The target was an oxidoreductase from Actinomyces: MPLVSWEPLRGSADALDPVAEALGGDPSKSLLVQETAELAAVAASLGKPTQLIWQRLRRGIYHEAILSVEGVITLSDGRSFTDPTSAANAAQAVTDADGWRVWRVGVHGAHLGDLRDDLADRSF

The starting binder was a nanobody, numbered sequentially along its chain: QVQLVESGGGLVQVGGSLRLSCVVSGSVSSLGNIGWYRQAPGKRREMVADILSSGLTDYAGSVKGRFTISRDNAKKTSYLQMNNVKPEDTGVYYCRLLFYGDYWGQGTQVTVSS

All structures and binding effects described here were computed, and none was measured.

## Step 1: L52→Y and L56→E

Both substitutions lay in the binder's CDR2. L52 rested against target Q51 and E64, while L56 covered target P49, T50, Q51 and I66 and made a backbone hydrogen bond to Q51. The variant was predicted to engage the target far less strongly than the starting design, which remained the incumbent. No reliable complex emerged. A bulky ring or a partly buried charge may have disrupted the leucines' packing.

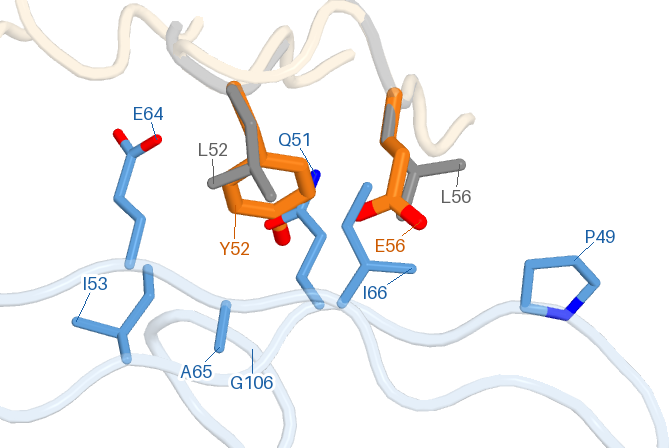
L52→Y and L56→E overlaid on the incumbent's pose near target P49, Q51, E64 and I66, with old side chains gray, new ones orange and target residues blue. Throughout, dashed lines are the polar contacts of just the one model drawn; some don't hold up in repeat predictions, and the text doesn't count them.

## Step 2: N33→Y and S53→Y

Binder N33, in CDR1, hydrogen-bonded to target Q51 and made a backbone hydrogen bond to Y62. Binder S53, in CDR2, held target E64 through backbone and side-chain hydrogen bonds. The two tyrosines left the predicted binding about the same and were not kept. The binder adopted a different pose, with Y33 against target L57 and Y62, and Y53 against target E64 with backbone bonds to Y62 and E64. New packing may have offset the lost polar contacts.

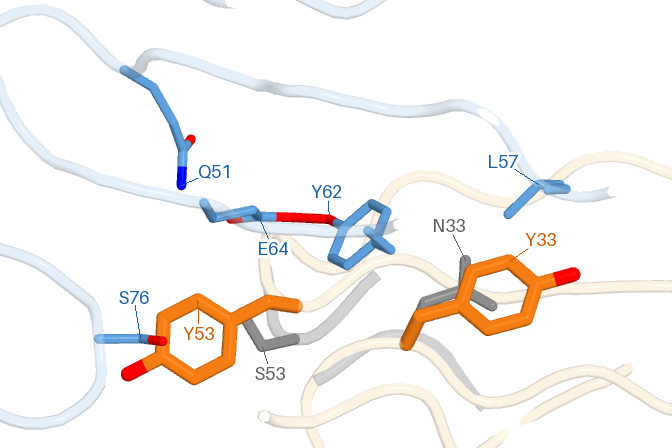
N33→Y and S53→Y near target Q51, L57, Y62 and E64, with the old binder overlaid on the new pose.

## Step 3: G32→L and L52→I

Binder G32, in CDR1, only grazed target Y62 and E64, and binder L52 lay against target Q51 and E64. Compared with the incumbent, the computed outcome was strongly negative for binding, and the pair was dropped. The variant could not be placed with confidence. Crowding at the former glycine was plausible, but the two effects were not separated.

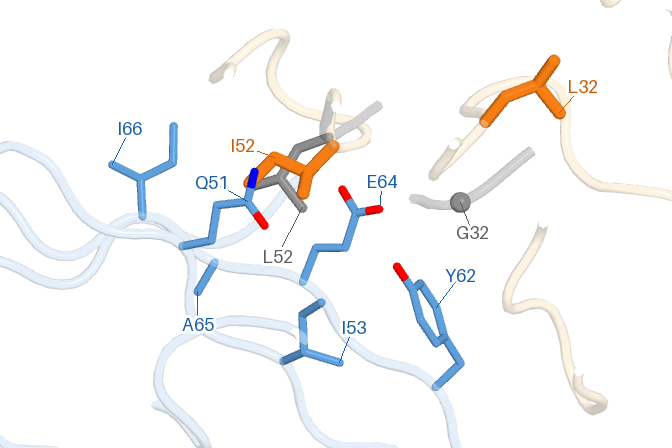
G32→L and L52→I on the incumbent's pose, near target Q51, Y62, E64 and I66.

## Step 4: G32→V and L56→T

This step changed binder G32, at the edge of target Y62 and E64, and binder L56, which spanned target P49 to Q51 and I66. The substitutions severely compromised predicted affinity and were discarded. No dependable pose was found. Valine may have strained CDR1, or the smaller, more polar threonine may have covered the target poorly.

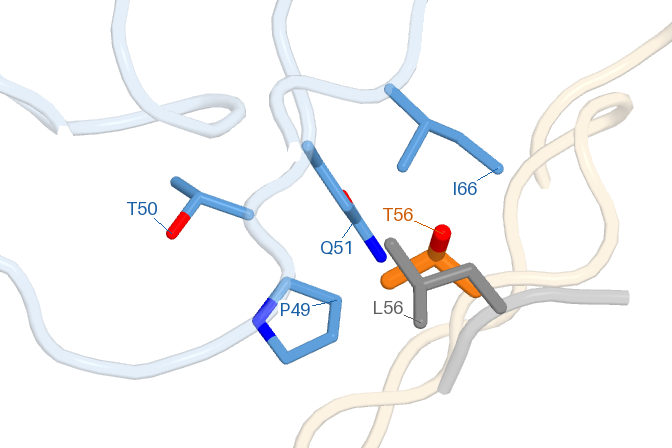
L56→T on the incumbent's pose, near target P49, T50, Q51 and I66.

## Step 5: D58→V and Y100→V

Binder D58, in CDR2, formed a salt bridge with target K48, and binder Y100, in CDR3, lay across target G60, I61 and Y62. The modelled variant engaged the target far less strongly than the incumbent and was set aside. Its pose was uncertain. Valine offers neither a charge nor tyrosine's reach and polar tip, so either loss could have mattered.

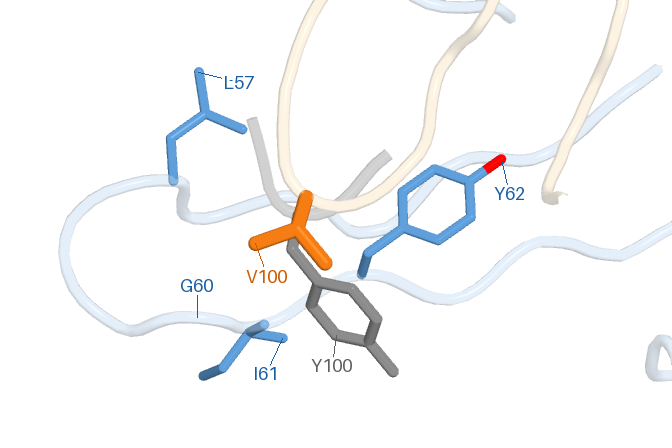
Y100→V near target L57, G60, I61 and Y62.

## Step 6: N33→L and L52→I

Leucine replaced binder N33, a hydrogen-bonding partner of target Q51 and Y62, and isoleucine replaced binder L52, which contacted target Q51 and E64. Together they strengthened the predicted interaction, and the variant became the incumbent.

Binder L33 gave up the bond to target Q51 but nestled against I53 and V107, with backbone hydrogen bonds to Y62 and E64. Binder I52 kept the earlier contacts and added target I66. Better coverage of these nonpolar residues probably helped, although neither substitution could be credited alone. The tolerance of I52 here also pointed to G32→L as the likelier liability in step 3.

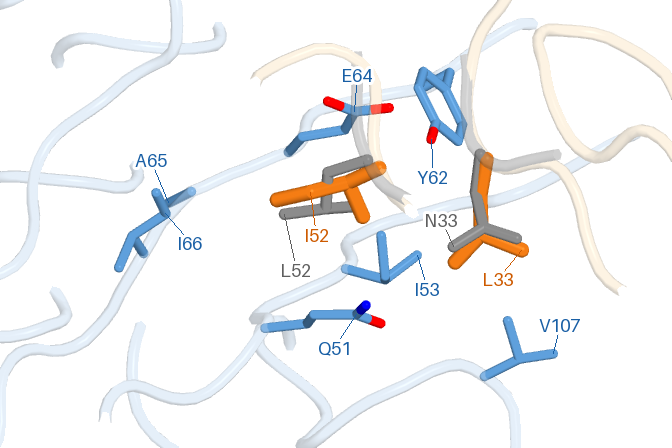
N33→L and L52→I near target Q51, I53, Y62, E64, I66 and V107.

## Step 7: L98→F

Binder L98, in CDR3, contacted target Q55, Y62 and V107. Against the incumbent, the computed effect of phenylalanine was positive for binding, and it was carried forward. The ring retained target Q55 and V107 and exchanged Y62 for I53. In this background it may have fitted better against the nonpolar patch shared with binder L33.

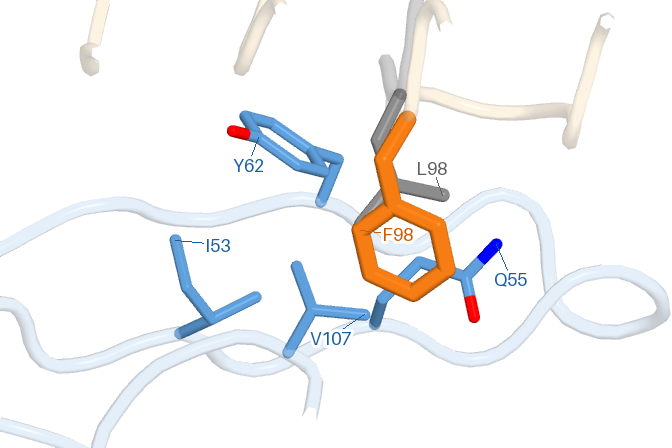
L98→F near target I53, Q55, Y62 and V107.

## Step 8: F99→Q

Binder F99, in CDR3, leaned on target Y62 and made a backbone hydrogen bond to target Q55. The substitution left predicted affinity roughly intact, and the incumbent stayed. Glutamine preserved both contacts, suggesting that backbone placement mattered more here than an aromatic ring.

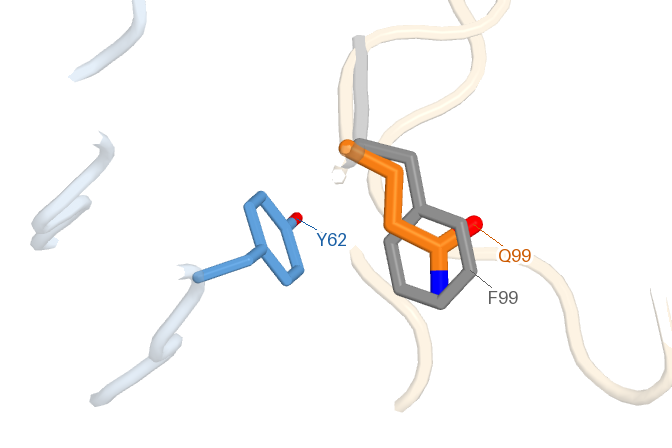
F99→Q beside target Y62.

## Step 9: Y100→Q

Glutamine replaced binder Y100, which covered target G60, I61 and Y62. The variant was predicted to engage the target about as strongly as the incumbent and was not adopted. Q100 touched only target G60, so the ring's wider contacts appeared dispensable.

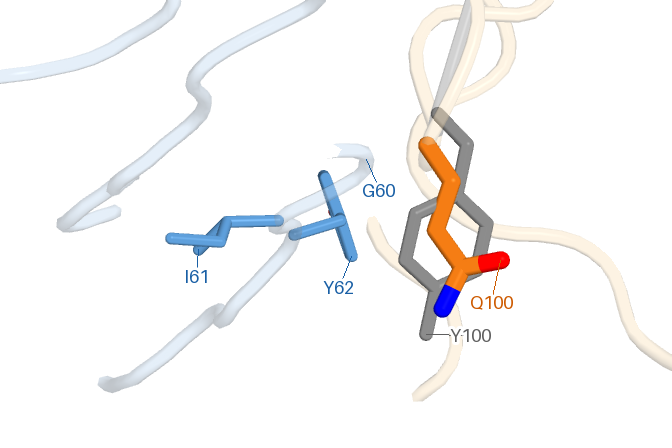
Y100→Q near target G60, I61 and Y62.

## Step 10: G32→R

Binder G32, in marginal contact with target Y62 and E64, was now changed alone. Arginine greatly weakened the modelled interaction and was rejected. Although R32 reached target Y62, binder F98 lost target I53, and binder F99 lost both its bond to target Q55 and its contact with Y62. A side chain here apparently displaced CDR3, consistent with the losses in the variants carrying leucine or valine.

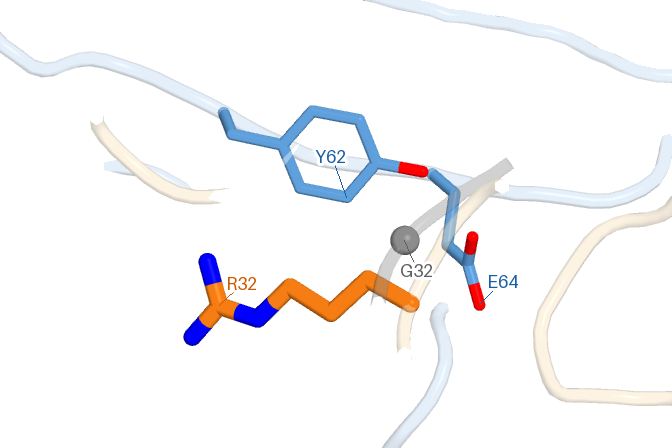
G32→R near target Y62 and E64.

## Step 11: Y100→W

Tryptophan replaced binder Y100 over target G60, I61 and Y62. The computed result was strongly negative for binding relative to the incumbent, which was retained. There was no trustworthy pose to explain the loss, though the larger, rigid ring may not have fitted.

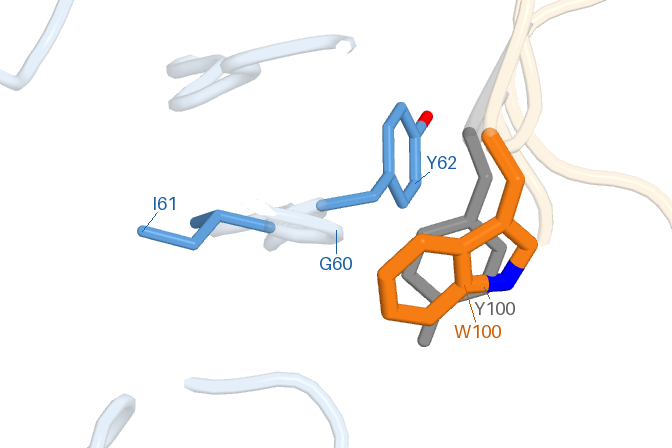
Y100→W on the incumbent's pose, near target G60, I61 and Y62.

## Step 12: R96→K and Y100→R

In the binder's CDR3, R96 brushed target V107 and H108, while Y100 lay along target G60 to Y62. The substitutions boosted predicted affinity, and both entered the incumbent.

K96 made no persistent contact with the target, and R100 touched only target G60. Elsewhere, binder D102 gained a hydrogen bond to target Q55, while binder F98 lost target I53. The benefit may therefore have come from a resettling of CDR3, and it could not be assigned to either substitution.

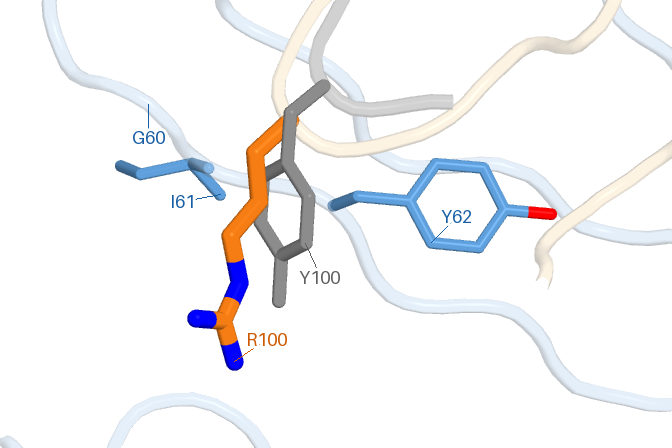
Y100→R near target G60, I61 and Y62.

## Step 13: S53→E and D102→M

Binder S53 hydrogen-bonded to target E64, and binder D102, in CDR3, bonded to target Q55 and rested on L57. The variant was predicted to bind far less strongly than the incumbent and was dropped. It gave no reliable pose. Glutamate could have been repelled by target E64, and methionine could not have replaced aspartate's hydrogen bond well.

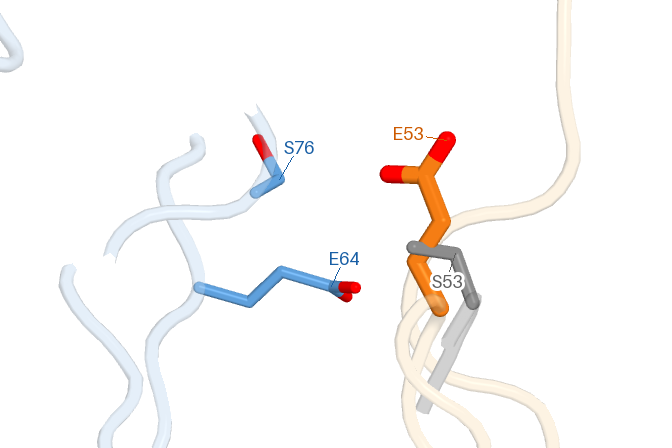
S53→E on the incumbent's pose, near target E64 and S76.

## Step 14: D102→I

Binder D102, the partner of target Q55 and L57, was changed on its own. Isoleucine sharply weakened the computed interaction, so aspartate stayed. No convincing complex formed. The likely inference was that nonpolar bulk near target L57 could not compensate for losing the carboxylate and its bond to Q55.

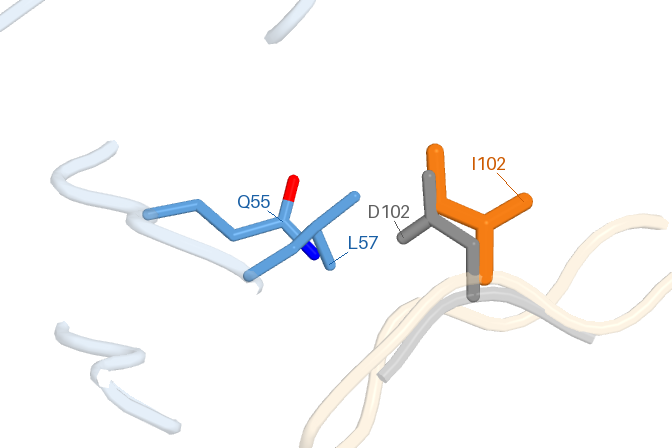
D102→I on the incumbent's pose, near target Q55 and L57.

## Step 15: D58→F and F98→L

Phenylalanine replaced binder D58, which paired with target K48, and binder F98, on target V107, reverted to leucine. The computed outcome was strongly negative for binding, and the incumbent stood. The pose was unresolved. The reversion undid an earlier favorable change, but removal of the salt bridge, shared with step 5, may also have contributed.

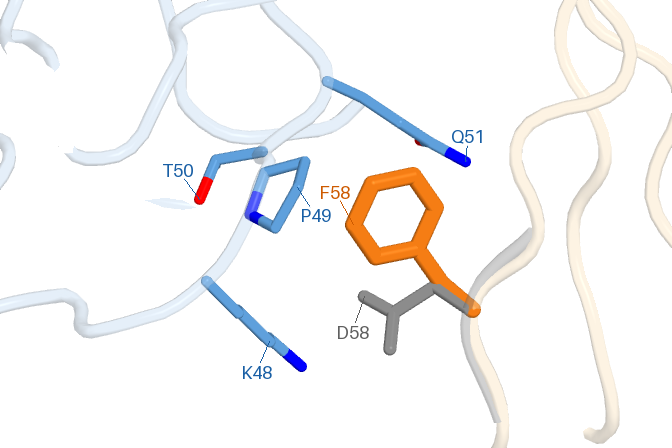
D58→F on the incumbent's pose, near target K48, P49, T50 and Q51.

## Step 16: R100→Y and D102→P

Binder R100, against target G60, reverted to tyrosine, and proline replaced binder D102 beside target Q55 and L57. The pair heavily compromised predicted affinity and was not kept. No pose could be trusted. Tyrosine had been accommodated earlier, so the likelier cause was proline, which lacks the carboxylate and constrains the backbone.

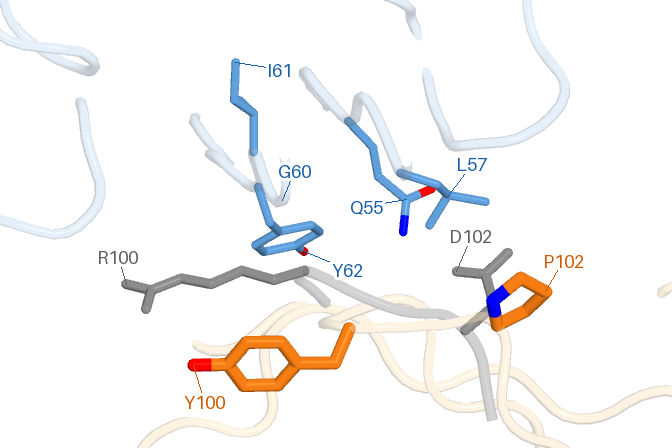
R100→Y and D102→P on the incumbent's pose, near target Q55, L57, G60 and Y62.

## Step 17: I51→T and D102→S

Binder I51, in CDR2, scarcely reached target Q51, whereas binder D102 contacted target Q55 and L57. The modelled variant engaged the target far less strongly than the incumbent and was discarded. Its placement was uncertain. Serine may have been too short to bond to target Q55, or threonine may have disturbed the binder's own packing beneath CDR2.

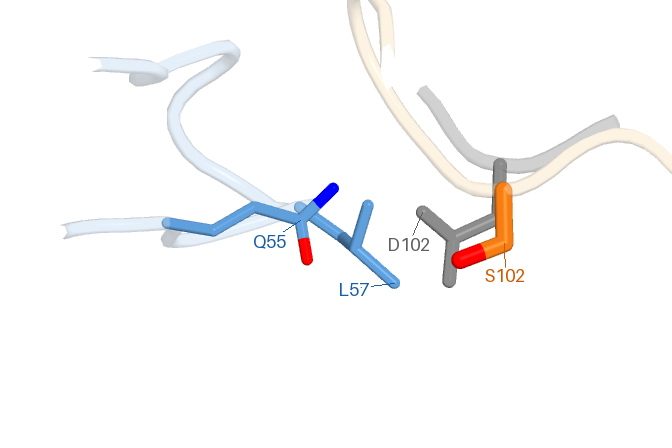
D102→S on the incumbent's pose, near target Q55 and L57.

## Step 18: F98→V

In the incumbent, binder F98 contacted only target V107. Valine left the predicted binding essentially unchanged, and phenylalanine was retained. V98 touched target Y62 as well as V107. With the ring's contact to target I53 already gone since step 12, a smaller nonpolar side chain apparently sufficed.

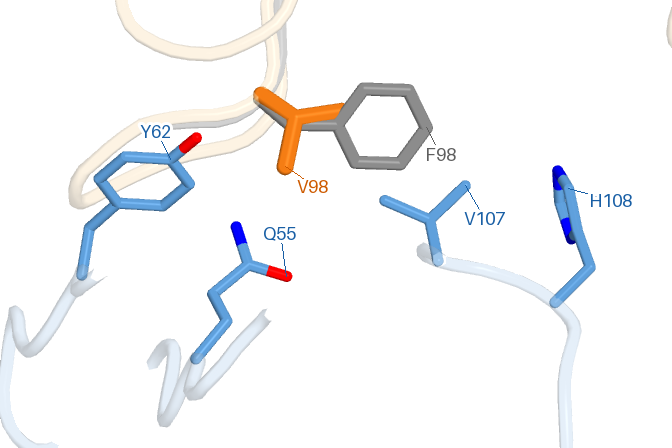
F98→V near target Q55, Y62, V107 and H108.

## Step 19: R100→I

Isoleucine replaced binder R100, which lay against target G60. The computed effect was strongly negative for binding, and arginine stayed. No dependable contacts were available to explain it. Tyrosine, glutamine and arginine all have polar ends and no branch next to the backbone, so the hydrophobicity or branching of isoleucine may have been responsible.

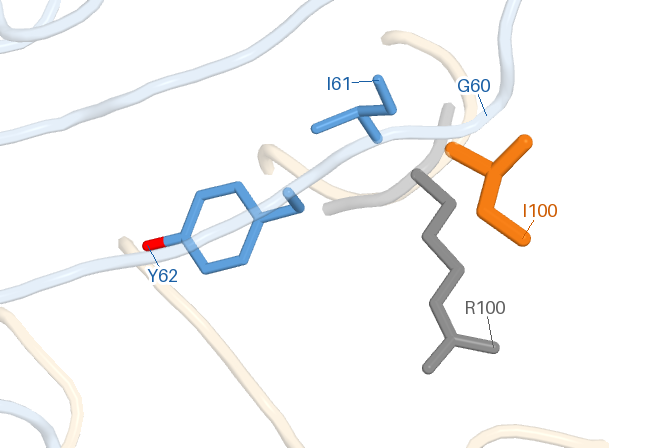
R100→I on the incumbent's pose, near target G60, I61 and Y62.

## Final design and target preferences

The best design carried N33→L, L52→I, R96→K, L98→F and Y100→R. It was predicted to bind far better than the starting nanobody, with a confidently modelled interface.

Its sequence was: QVQLVESGGGLVQVGGSLRLSCVVSGSVSSLGLIGWYRQAPGKRREMVADIISSGLTDYAGSVKGRFTISRDNAKKTSYLQMNNVKPEDTGVYYCKLFFRGDYWGQGTQVTVSS

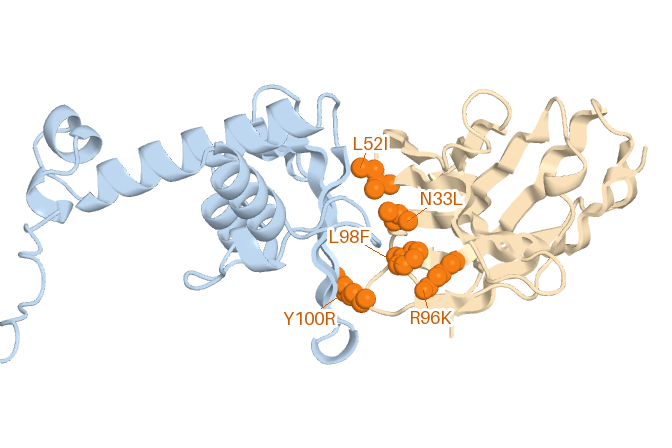
The final complex, with the target pale blue, the binder pale orange and side chains that differ from the start as orange spheres.

The predictions favored nonpolar binder side chains over the target's nonpolar patches: L33 on target I53 and V107, I52 and L56 around target I66 and the neighboring Q51, and phenylalanine or valine at 98 on target V107. Polar contacts accompanied this packing, with binder D102 bonded to target Q55, S53 to target E64, and D58 to target K48. Of these three, only D102 was tested alone. Binder D50 bonded to target Q51 and the binder's framework residues Y37 and M47 met target H108, but none was varied.

In CDR3, the predictions accepted phenylalanine or glutamine at 99 and favored a polar-ended side chain at 100, with arginine alongside K96 doing best. They argued against replacing binder G32 or D102 and against tryptophan or isoleucine at 100. Less directly, through paired substitutions, they also disfavored valine at 100, an acid at 53, a polar residue at 56 and loss of the negative charge at 58.